# Designing a minibinder against a Dermabacteraceae flavin reductase like domain-containing protein

Target sequence: MSAGEVDVESYRRLSEDIASAIALLSARVGRWDLVTPIDSFLDVSYDPPTMVVSLYSLSRAAEALEQTGTCALSVLGDQQQGLAERFSEPGLPLQGMLESVAHTRDGVGNALIEGSLATFSLEVESSHEAATHTLFVCRVREVHQGPARSPLVRFSKRYASL

Starting minibinder, 91 residues: MTFKEIKKLKRQIIYEAKEKYPNFQSADKDKYSSEEAKKYVEIFANLKPGERKYVKLTDSDGNEIYFIFGKDIDEDGEEYPYLDAVNADGQ

Here is the predicted structure of the unmutated complex.
């Protein structure tokens, strides 16, 4: 019964079986919009409304939150798989990310993707390094219900609906 | 290099790219410079619009980092470079 290291490939493989909702994280960065899918978010507390997001520390999303202190999450409905796939491509330029993507804006200018289940406008209160990722602890400043009624789910590298 | 040193290198590349390319897309406002970062910035000169060049780094713990050097054209027809970074899982 050794306390040795966990097999990383087994951890990665088994972690894929944690079913998750998918959101688009959006952040206004200067005159551009950054959009990226995220499944690493959690409603931490309701008193006060608090959410955590986990981002790869070298990602443009982590940089955006470090610079601006705000972002928005749009929790995708089951009809929005195409958006998740579109924004999953690494190395997309920021110019035109929201082209042909219906959205509104929250009070600080971050995009809220239409057609979602719900949107959450976040303000970073603190951040914490966790290995290669940064945990951003955020106050929820706005919430909006969208028209979708069934979530987009990721399970075993597949998209599904409930 | 450690993961933190590679993160610092990315910020240095962004700084040098902003000095060389007025249309560089970045929110980063840091003022770090290095000769190594200047060498990476030269990658942008060899890109055609729509191209991306991947540069793989491995940190001292074996984590793979992929720098993605890109160039594209804005709505006014002007070229702009940009830099992304992802891990092996595409995050």
């Amino acid at each position: 019964m050794s306390a040795g290291e966990v097999d990383v490939e087994s951890y990665r493989r088994l972690s894929e079986d944690i079913a998750s909702a998918i959101a688009l994280l959006s952040a206004r960065v200067g005159r551009w919009d950054l959009v990226t899918p995220i499944d690493s978010f959690l409603d931490v507390s309701y008193d006060p409304p608090t959410m955590v997001v986990s981002l790869y520390s070298l990602s443009r999303a982590a940089e955006a939150l470090e610079q601006t202190g705000t972002c928005a999450l749009s929790v995708l409905g089951d009809q929005q798989q195409g958006l998740a796939e579109r924004f999953s491509e690494p190395g997309l330029p920021l110019q035109g990310m929201l082209e042909s993507v219906a959205h509104t804006r929250d009070g600080v200018g971050n995009a809220l993707i239409e057609g979602s289940l719900a949107t959450f406008s976040l303000e970073v209160e603190s951040s914490h390094e966790a290995a290669t990722h940064t945990l951003f602890v955020c106050r929820v400043r706005e919430v909006h219900q969208g028209p979708a009624r069934s979530p987009l789910v990721r399970f075993s590298k597949r998209y599904a609906s409930l | 290099m450690t993961f933190k040193e590679i993160k610092k290198l990315k910020r240095q590349i962004i700084y040098e790219a902003k000095e060389k390319y007025p249309n560089f897309q970045s929110a980063d406002k840091d003022k770090y410079s290095s000769e190594e970062a200047k060498k990476y910035v030269e990658i942008f000169a060899n890109l055609k619009p729509g191209e991306r060049k991947y540069v793989k780094l491995t940190d001292s713990d074996g984590n793979e980092i992929y720098f993605i050097f890109g160039k594209d054209i804005d709505e006014d027809g002007e070229e702009y470079p940009y830099l992304d970074a992802v891990n092996a899982d595409g995050q």

The site on this flavin reductase like protein includes a hydrophobic patch around Tyr56 and Leu58, a helix bearing Arg60, Glu63, Glu66 and Gln67, and a loop running from Glu89 to Gln95. The binder meets them with its first helix, three strands and several loops.

All structures and effects here come from computational prediction of the interface, not from measurement. Each variant edits the binder and is compared with the parent sequence, meaning the best design so far.

## 1. Ile68Ser/Tyr82Arg

With Ile68Ser/Tyr82Arg, would the predicted complex be more or less stable?

Less stable. Ser68 loses isoleucine's packing against target Pro90 and Gly91. Arg82 keeps the hydrogen bond to the target's Gly91 backbone but covers only Pro93, where tyrosine covers Gly91 through Pro93. This loop probably favors nonpolar cover, though either edit could be responsible.

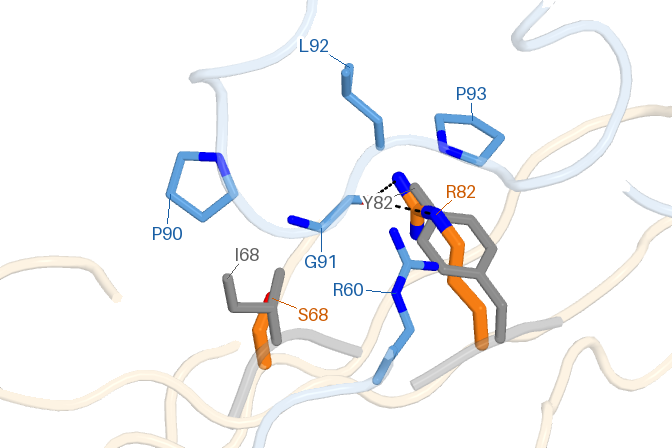
Ile68Ser/Tyr82Arg near target Pro90 through Pro93, with old side chains gray, new ones orange and target residues blue. In every panel, a dashed line is a polar contact in that particular model; the text follows the consensus of the predictions, so the two can differ.

## 2. Leu83Ile/Asp89Ser

Is predicted binding preserved in the Leu83Ile/Asp89Ser variant?

Yes, essentially preserved. Leucine and isoleucine alike only graze target Arg60. Ser89 gives up a salt bridge to target Arg12, suggesting that this pair contributes little. The parent sequence stays.

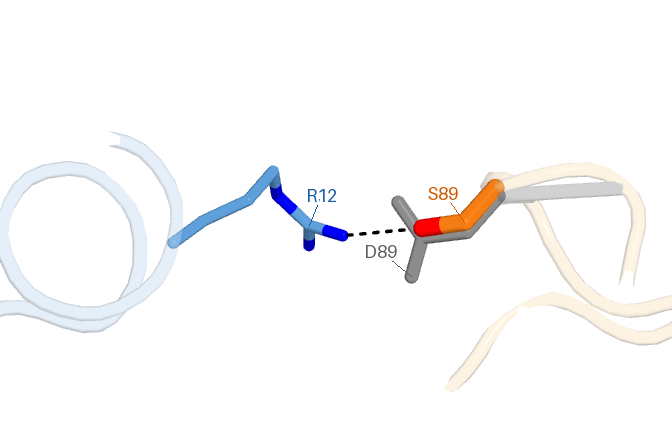
Asp89Ser beside target Arg12.

## 3. Lys4Arg/Leu83Thr

Is Lys4Arg/Leu83Thr expected to bind less or more avidly than the parent sequence?

About equally avidly. Arg4 keeps lysine's positive charge and its salt bridge to target Glu129, while Thr83 remains at the fringe of target Arg60. Neither edit is kept.

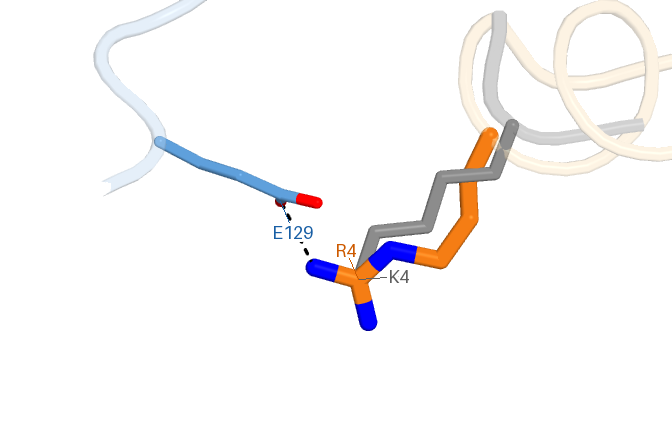
Lys4Arg beside target Glu129.

## 4. Phe3Asp/Lys7Met

If Phe3Asp/Lys7Met went into the binder, would the modelled complex be more or less stable?

Far less stable. Phe3 rests against target Tyr56, Ser57, Leu58 and Thr132, whereas the short, charged Asp3 only brushes Ala131. Met7 packs against target Ser57 and Leu58 but cannot form lysine's salt bridge to Glu66. Both losses may contribute.

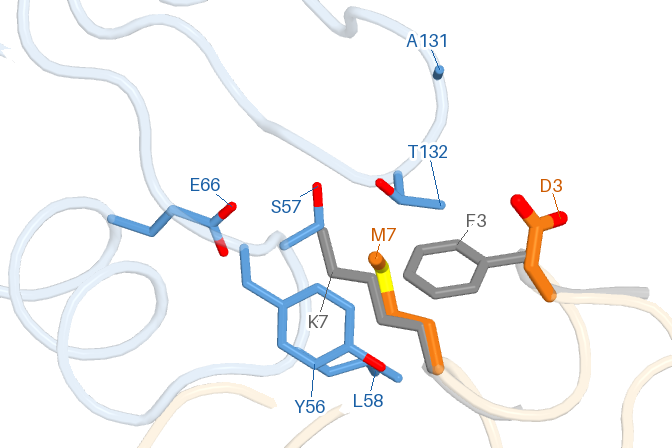
Phe3Asp/Lys7Met near target Tyr56, Leu58, Glu66 and Thr132.

## 5. Asp28Tyr

Does the Asp28Tyr variant preserve predicted binding?

It preserves and improves it. Asp28 puts a negative charge near target Glu63, while Tyr28 packs against that glutamate, and neighboring binder Ala27 gains contact with target Ala64. Replacing repulsion with packing plausibly explains the gain. Asp28Tyr joins the parent sequence.

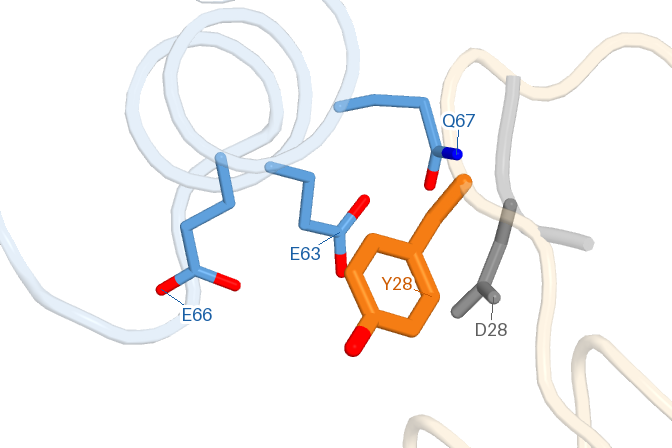
Asp28Tyr near target Glu63, Glu66 and Gln67.

## 6. Asn87Phe

Is Asn87Phe predicted to bind less or more avidly than the parent sequence?

Less avidly. Phe87 keeps contact with target Tyr56 and adds Thr132 and His133, but binder Gln91 loses its hydrogen bond to that histidine. The bulky ring may disturb its neighbors more than its extra packing repays.

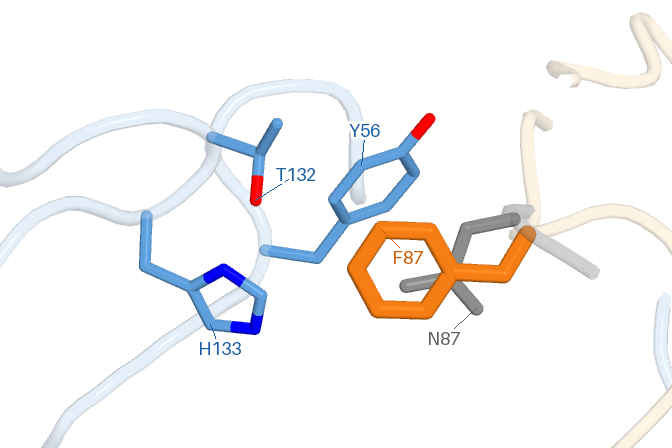
Asn87Phe near target Tyr56, Thr132 and His133.

## 7. Tyr80Lys

Would Tyr80Lys make the computed complex more or less stable?

About equally stable. Lys80 loses the ring's packing with target Pro93 and Gln95 and sits near the like-charged Arg31. New hydrogen bonds elsewhere, including binder Asn23 to target Arg31, may compensate. The parent sequence keeps tyrosine.

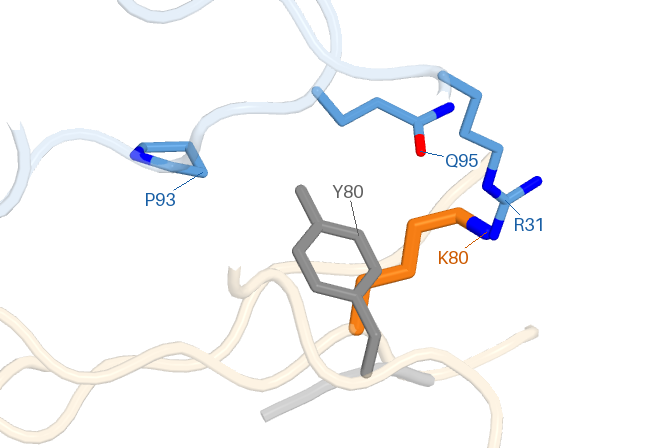
Tyr80Lys near target Arg31, Pro93 and Gln95.

## 8. Tyr82Lys/Asp89Ser

Is modelled binding preserved with Tyr82Lys/Asp89Ser?

No, it is greatly reduced. Lys82 retains the hydrogen bond to target Gly91 and contact with Pro93, but loses packing with Gly91 and Leu92. Ser89 again drops the bridge to target Arg12. Variant 2 tolerates that loss, so suspicion falls on the missing ring, though Tyr82Lys is not tested alone.

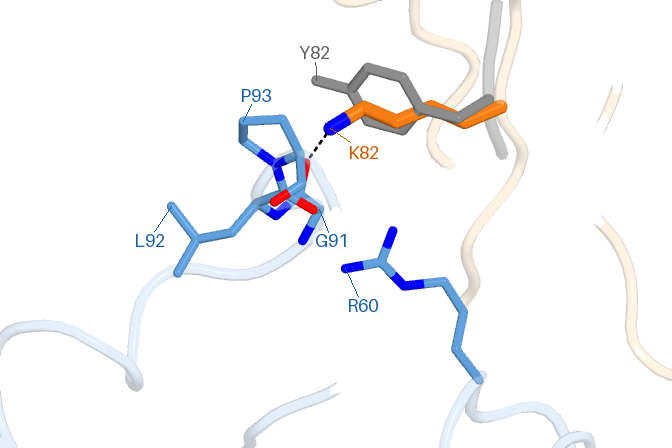
Tyr82Lys near target Arg60, Gly91, Leu92 and Pro93.

## 9. Arg52Phe/Leu83Tyr

Should we expect Arg52Phe/Leu83Tyr to bind less or more avidly than the parent sequence?

Less avidly. Arg52 forms a salt bridge with target Glu89 and a hydrogen bond to the Pro90 backbone, while Phe52 makes no lasting contact. Tyr83 adds packing and hydrogen bonds with target Arg60 and Glu63, apparently without making up the difference.

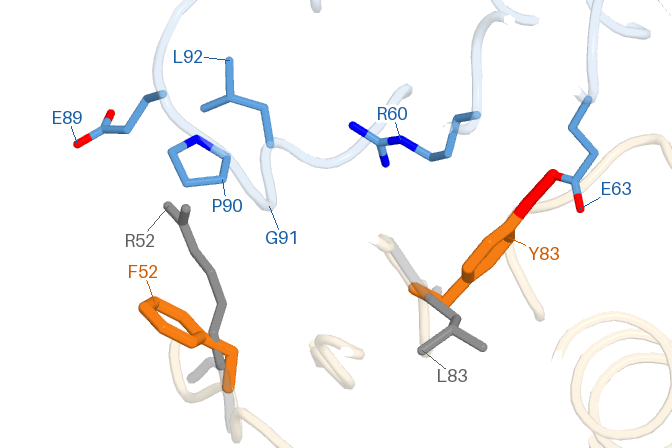
Arg52Phe/Leu83Tyr near target Arg60, Glu63, Glu89 and Pro90.

## 10. Val86Ala/Asn87Asp

With Val86Ala/Asn87Asp, would the predicted complex be more or less stable?

More stable. Ala86 still lies against target Pro90, and Asp87 against target Tyr56, so these contacts do not explain the gain. Elsewhere, binder Ala27 and Tyr28 gain packing with target Gln67 as other contacts lapse. Both edits are carried forward.

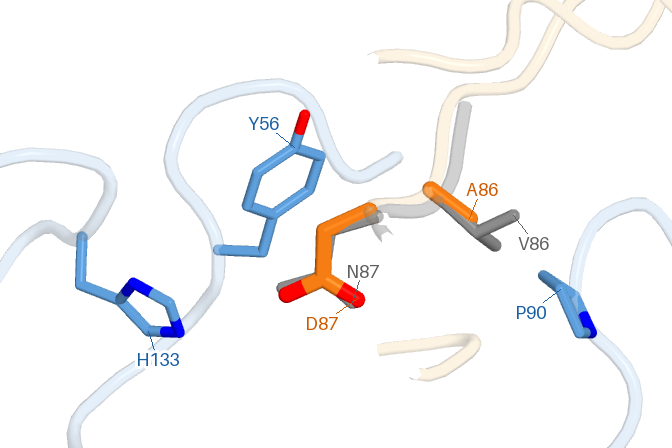
Val86Ala/Asn87Asp near target Tyr56, Pro90 and His133.

## 11. Ile14Tyr/Tyr80Leu

Is computed binding preserved in the Ile14Tyr/Tyr80Leu variant?

Yes, essentially preserved. Tyr14 packs and hydrogen bonds with target Glu63, which isoleucine scarcely reaches. Leu80 still touches target Gln95 but loses tyrosine's contact with Trp32 and hydrogen bonds to the Leu94 and Gln95 backbone. Gain and loss may cancel, and neither edit is kept.

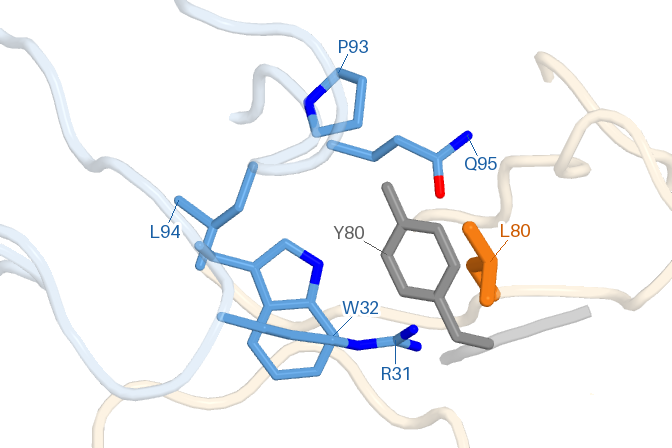
Tyr80Leu near target Trp32, Leu94 and Gln95.

## 12. Lys10Arg/Tyr28Arg

Is Lys10Arg/Tyr28Arg modelled to bind less or more avidly than the parent sequence?

Less avidly. Arg10 repeats lysine's contacts with target Leu58 and Glu63. Arg28 packs much as tyrosine does, trading a hydrogen bond to target Glu66 for a salt bridge. These contacts leave the decline unexplained, although binder Lys4 also loses its bridge to target Glu129.

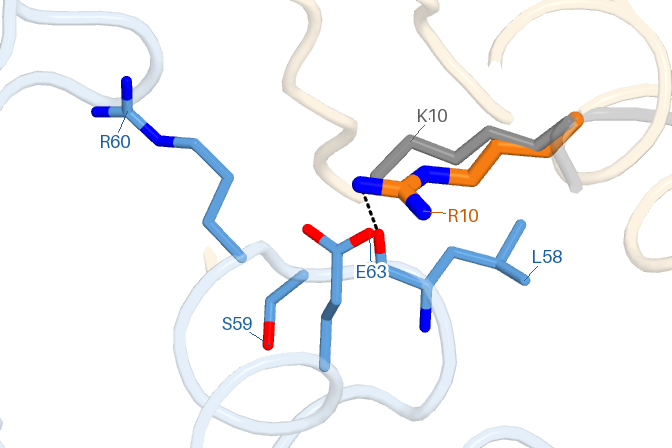
Lys10Arg near target Leu58, Ser59, Arg60 and Glu63.

## 13. Asn63Trp/Leu83Arg

If Asn63Trp/Leu83Arg went into the binder, would the predicted complex be more or less stable?

More stable. Binder Asn63 only skims target Thr132, whereas Trp63 packs against target Val8. Arg83 replaces a marginal contact with a salt bridge to target Glu63. Added hydrophobic contact, charge pairing or both may help. The pair joins the parent sequence.

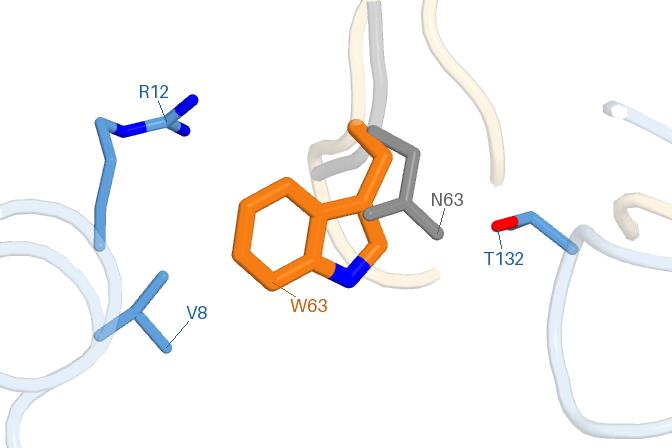
Asn63Trp near target Val8, Arg12 and Thr132.

## 14. Glu75Ile/Ala86Glu

Does Glu75Ile/Ala86Glu preserve predicted binding?

No, it is greatly reduced. Binder position 75 loses its backbone hydrogen bond to target Gln95, and binder Lys10 loses its bond to the target's Leu58 backbone. Glu86 still touches target Pro90, but a charge against that nonpolar ring may be costly. The edits' effects cannot be separated.

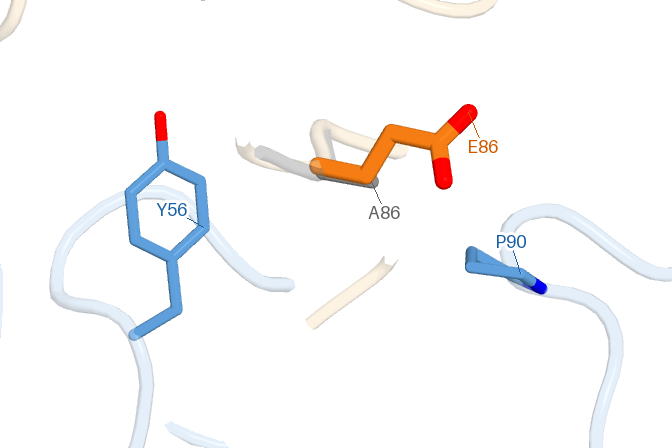
Ala86Glu near target Tyr56 and Pro90.

## 15. Tyr82Lys/Asp84Asn

Is Tyr82Lys/Asp84Asn expected to bind less or more avidly than the parent sequence?

Far less avidly. The variant cannot be placed reliably, so its contacts are unknown. In the parent sequence, Tyr82 covers target Leu92 through Leu94, and Asp84 forms a salt bridge with target Arg60. Removing ring and charge together plausibly undermines this region.

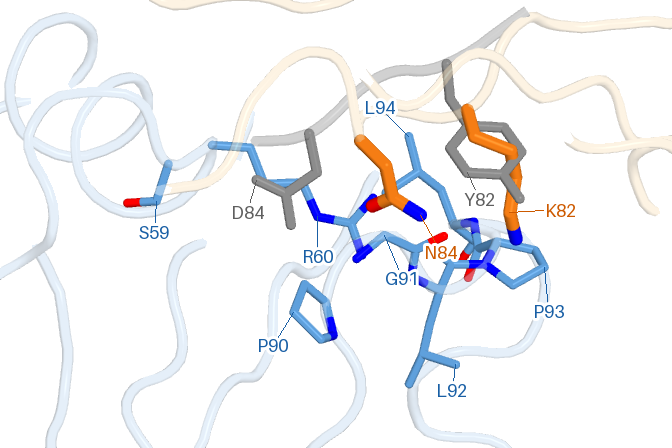
Tyr82Lys/Asp84Asn laid onto the parent sequence's pose, near target Arg60 and Pro90 through Leu94.

## 16. Phe3Ile/Ala27Gln

Would Phe3Ile/Ala27Gln make the modelled complex more or less stable?

Far less stable. The binder shifts, and Ile3, though hydrophobic, holds none of phenylalanine's contacts. Binder position 27 moves from target Gln67 to Leu58, while binder Lys7 and Lys10 lose contacts with that leucine. Either the missing ring or the longer glutamine could drive the shift.

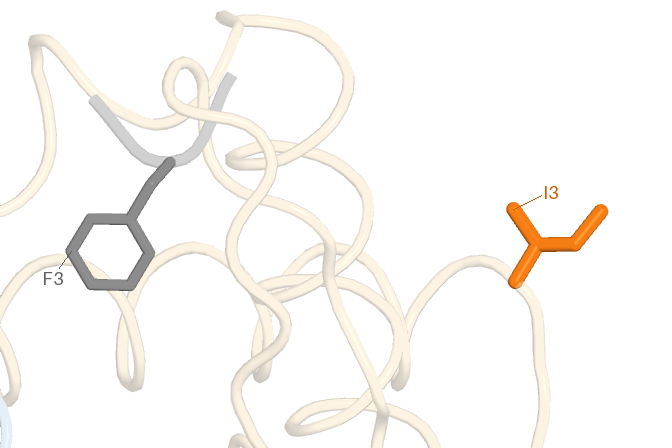
Phe3Ile with the old binder laid onto the new pose and no target residue close enough to draw.

## What this target wants from a binder

The best design carries Asp28Tyr/Asn63Trp/Leu83Arg/Val86Ala/Asn87Asp. Its interface is confidently predicted and ranks far above the starting one.

Final sequence: MTFKEIKKLKRQIIYEAKEKYPNFQSAYKDKYSSEEAKKYVEIFANLKPGERKYVKLTDSDGWEIYFIFGKDIDEDGEEYPYRDAADADGQ

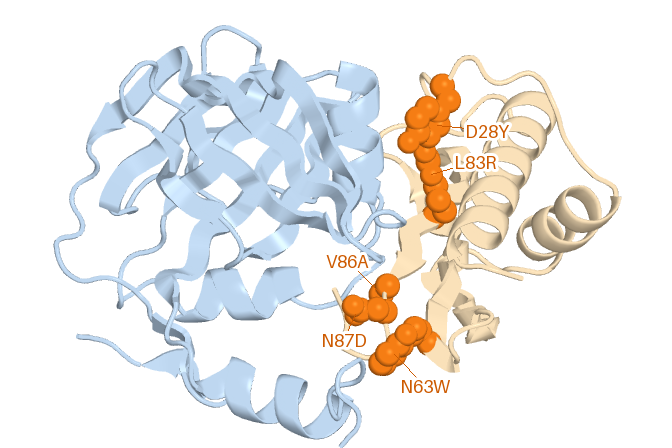
The final complex, with the target pale blue, the binder pale orange and side chains that differ from the start as orange spheres.

The predictions favor two aromatic anchors on the binder: Phe3 on the target's Tyr56 and Leu58 patch, and Tyr82 along its Gly91 to Leu94 stretch. Every variant replacing either fares worse, though always alongside another edit. With the same caveat, they favor hydrophobic Ile68 against target Pro90, positive Arg52 opposite target Glu89, and negative Asp84 opposite target Arg60.

Near target Glu63 and Glu66, they favor tyrosine over aspartate at binder position 28, with Lys7 and Lys10 supplying positive charge. Binder Trp63 with Arg83, and Ala86 with Asp87, are favored as pairs. Binder positions 4, 14, 80 and 89 appear more tolerant.

The predictions discourage phenylalanine at binder position 87 and, less certainly, a charge at 86. Extra contacts alone do not ensure better predicted binding.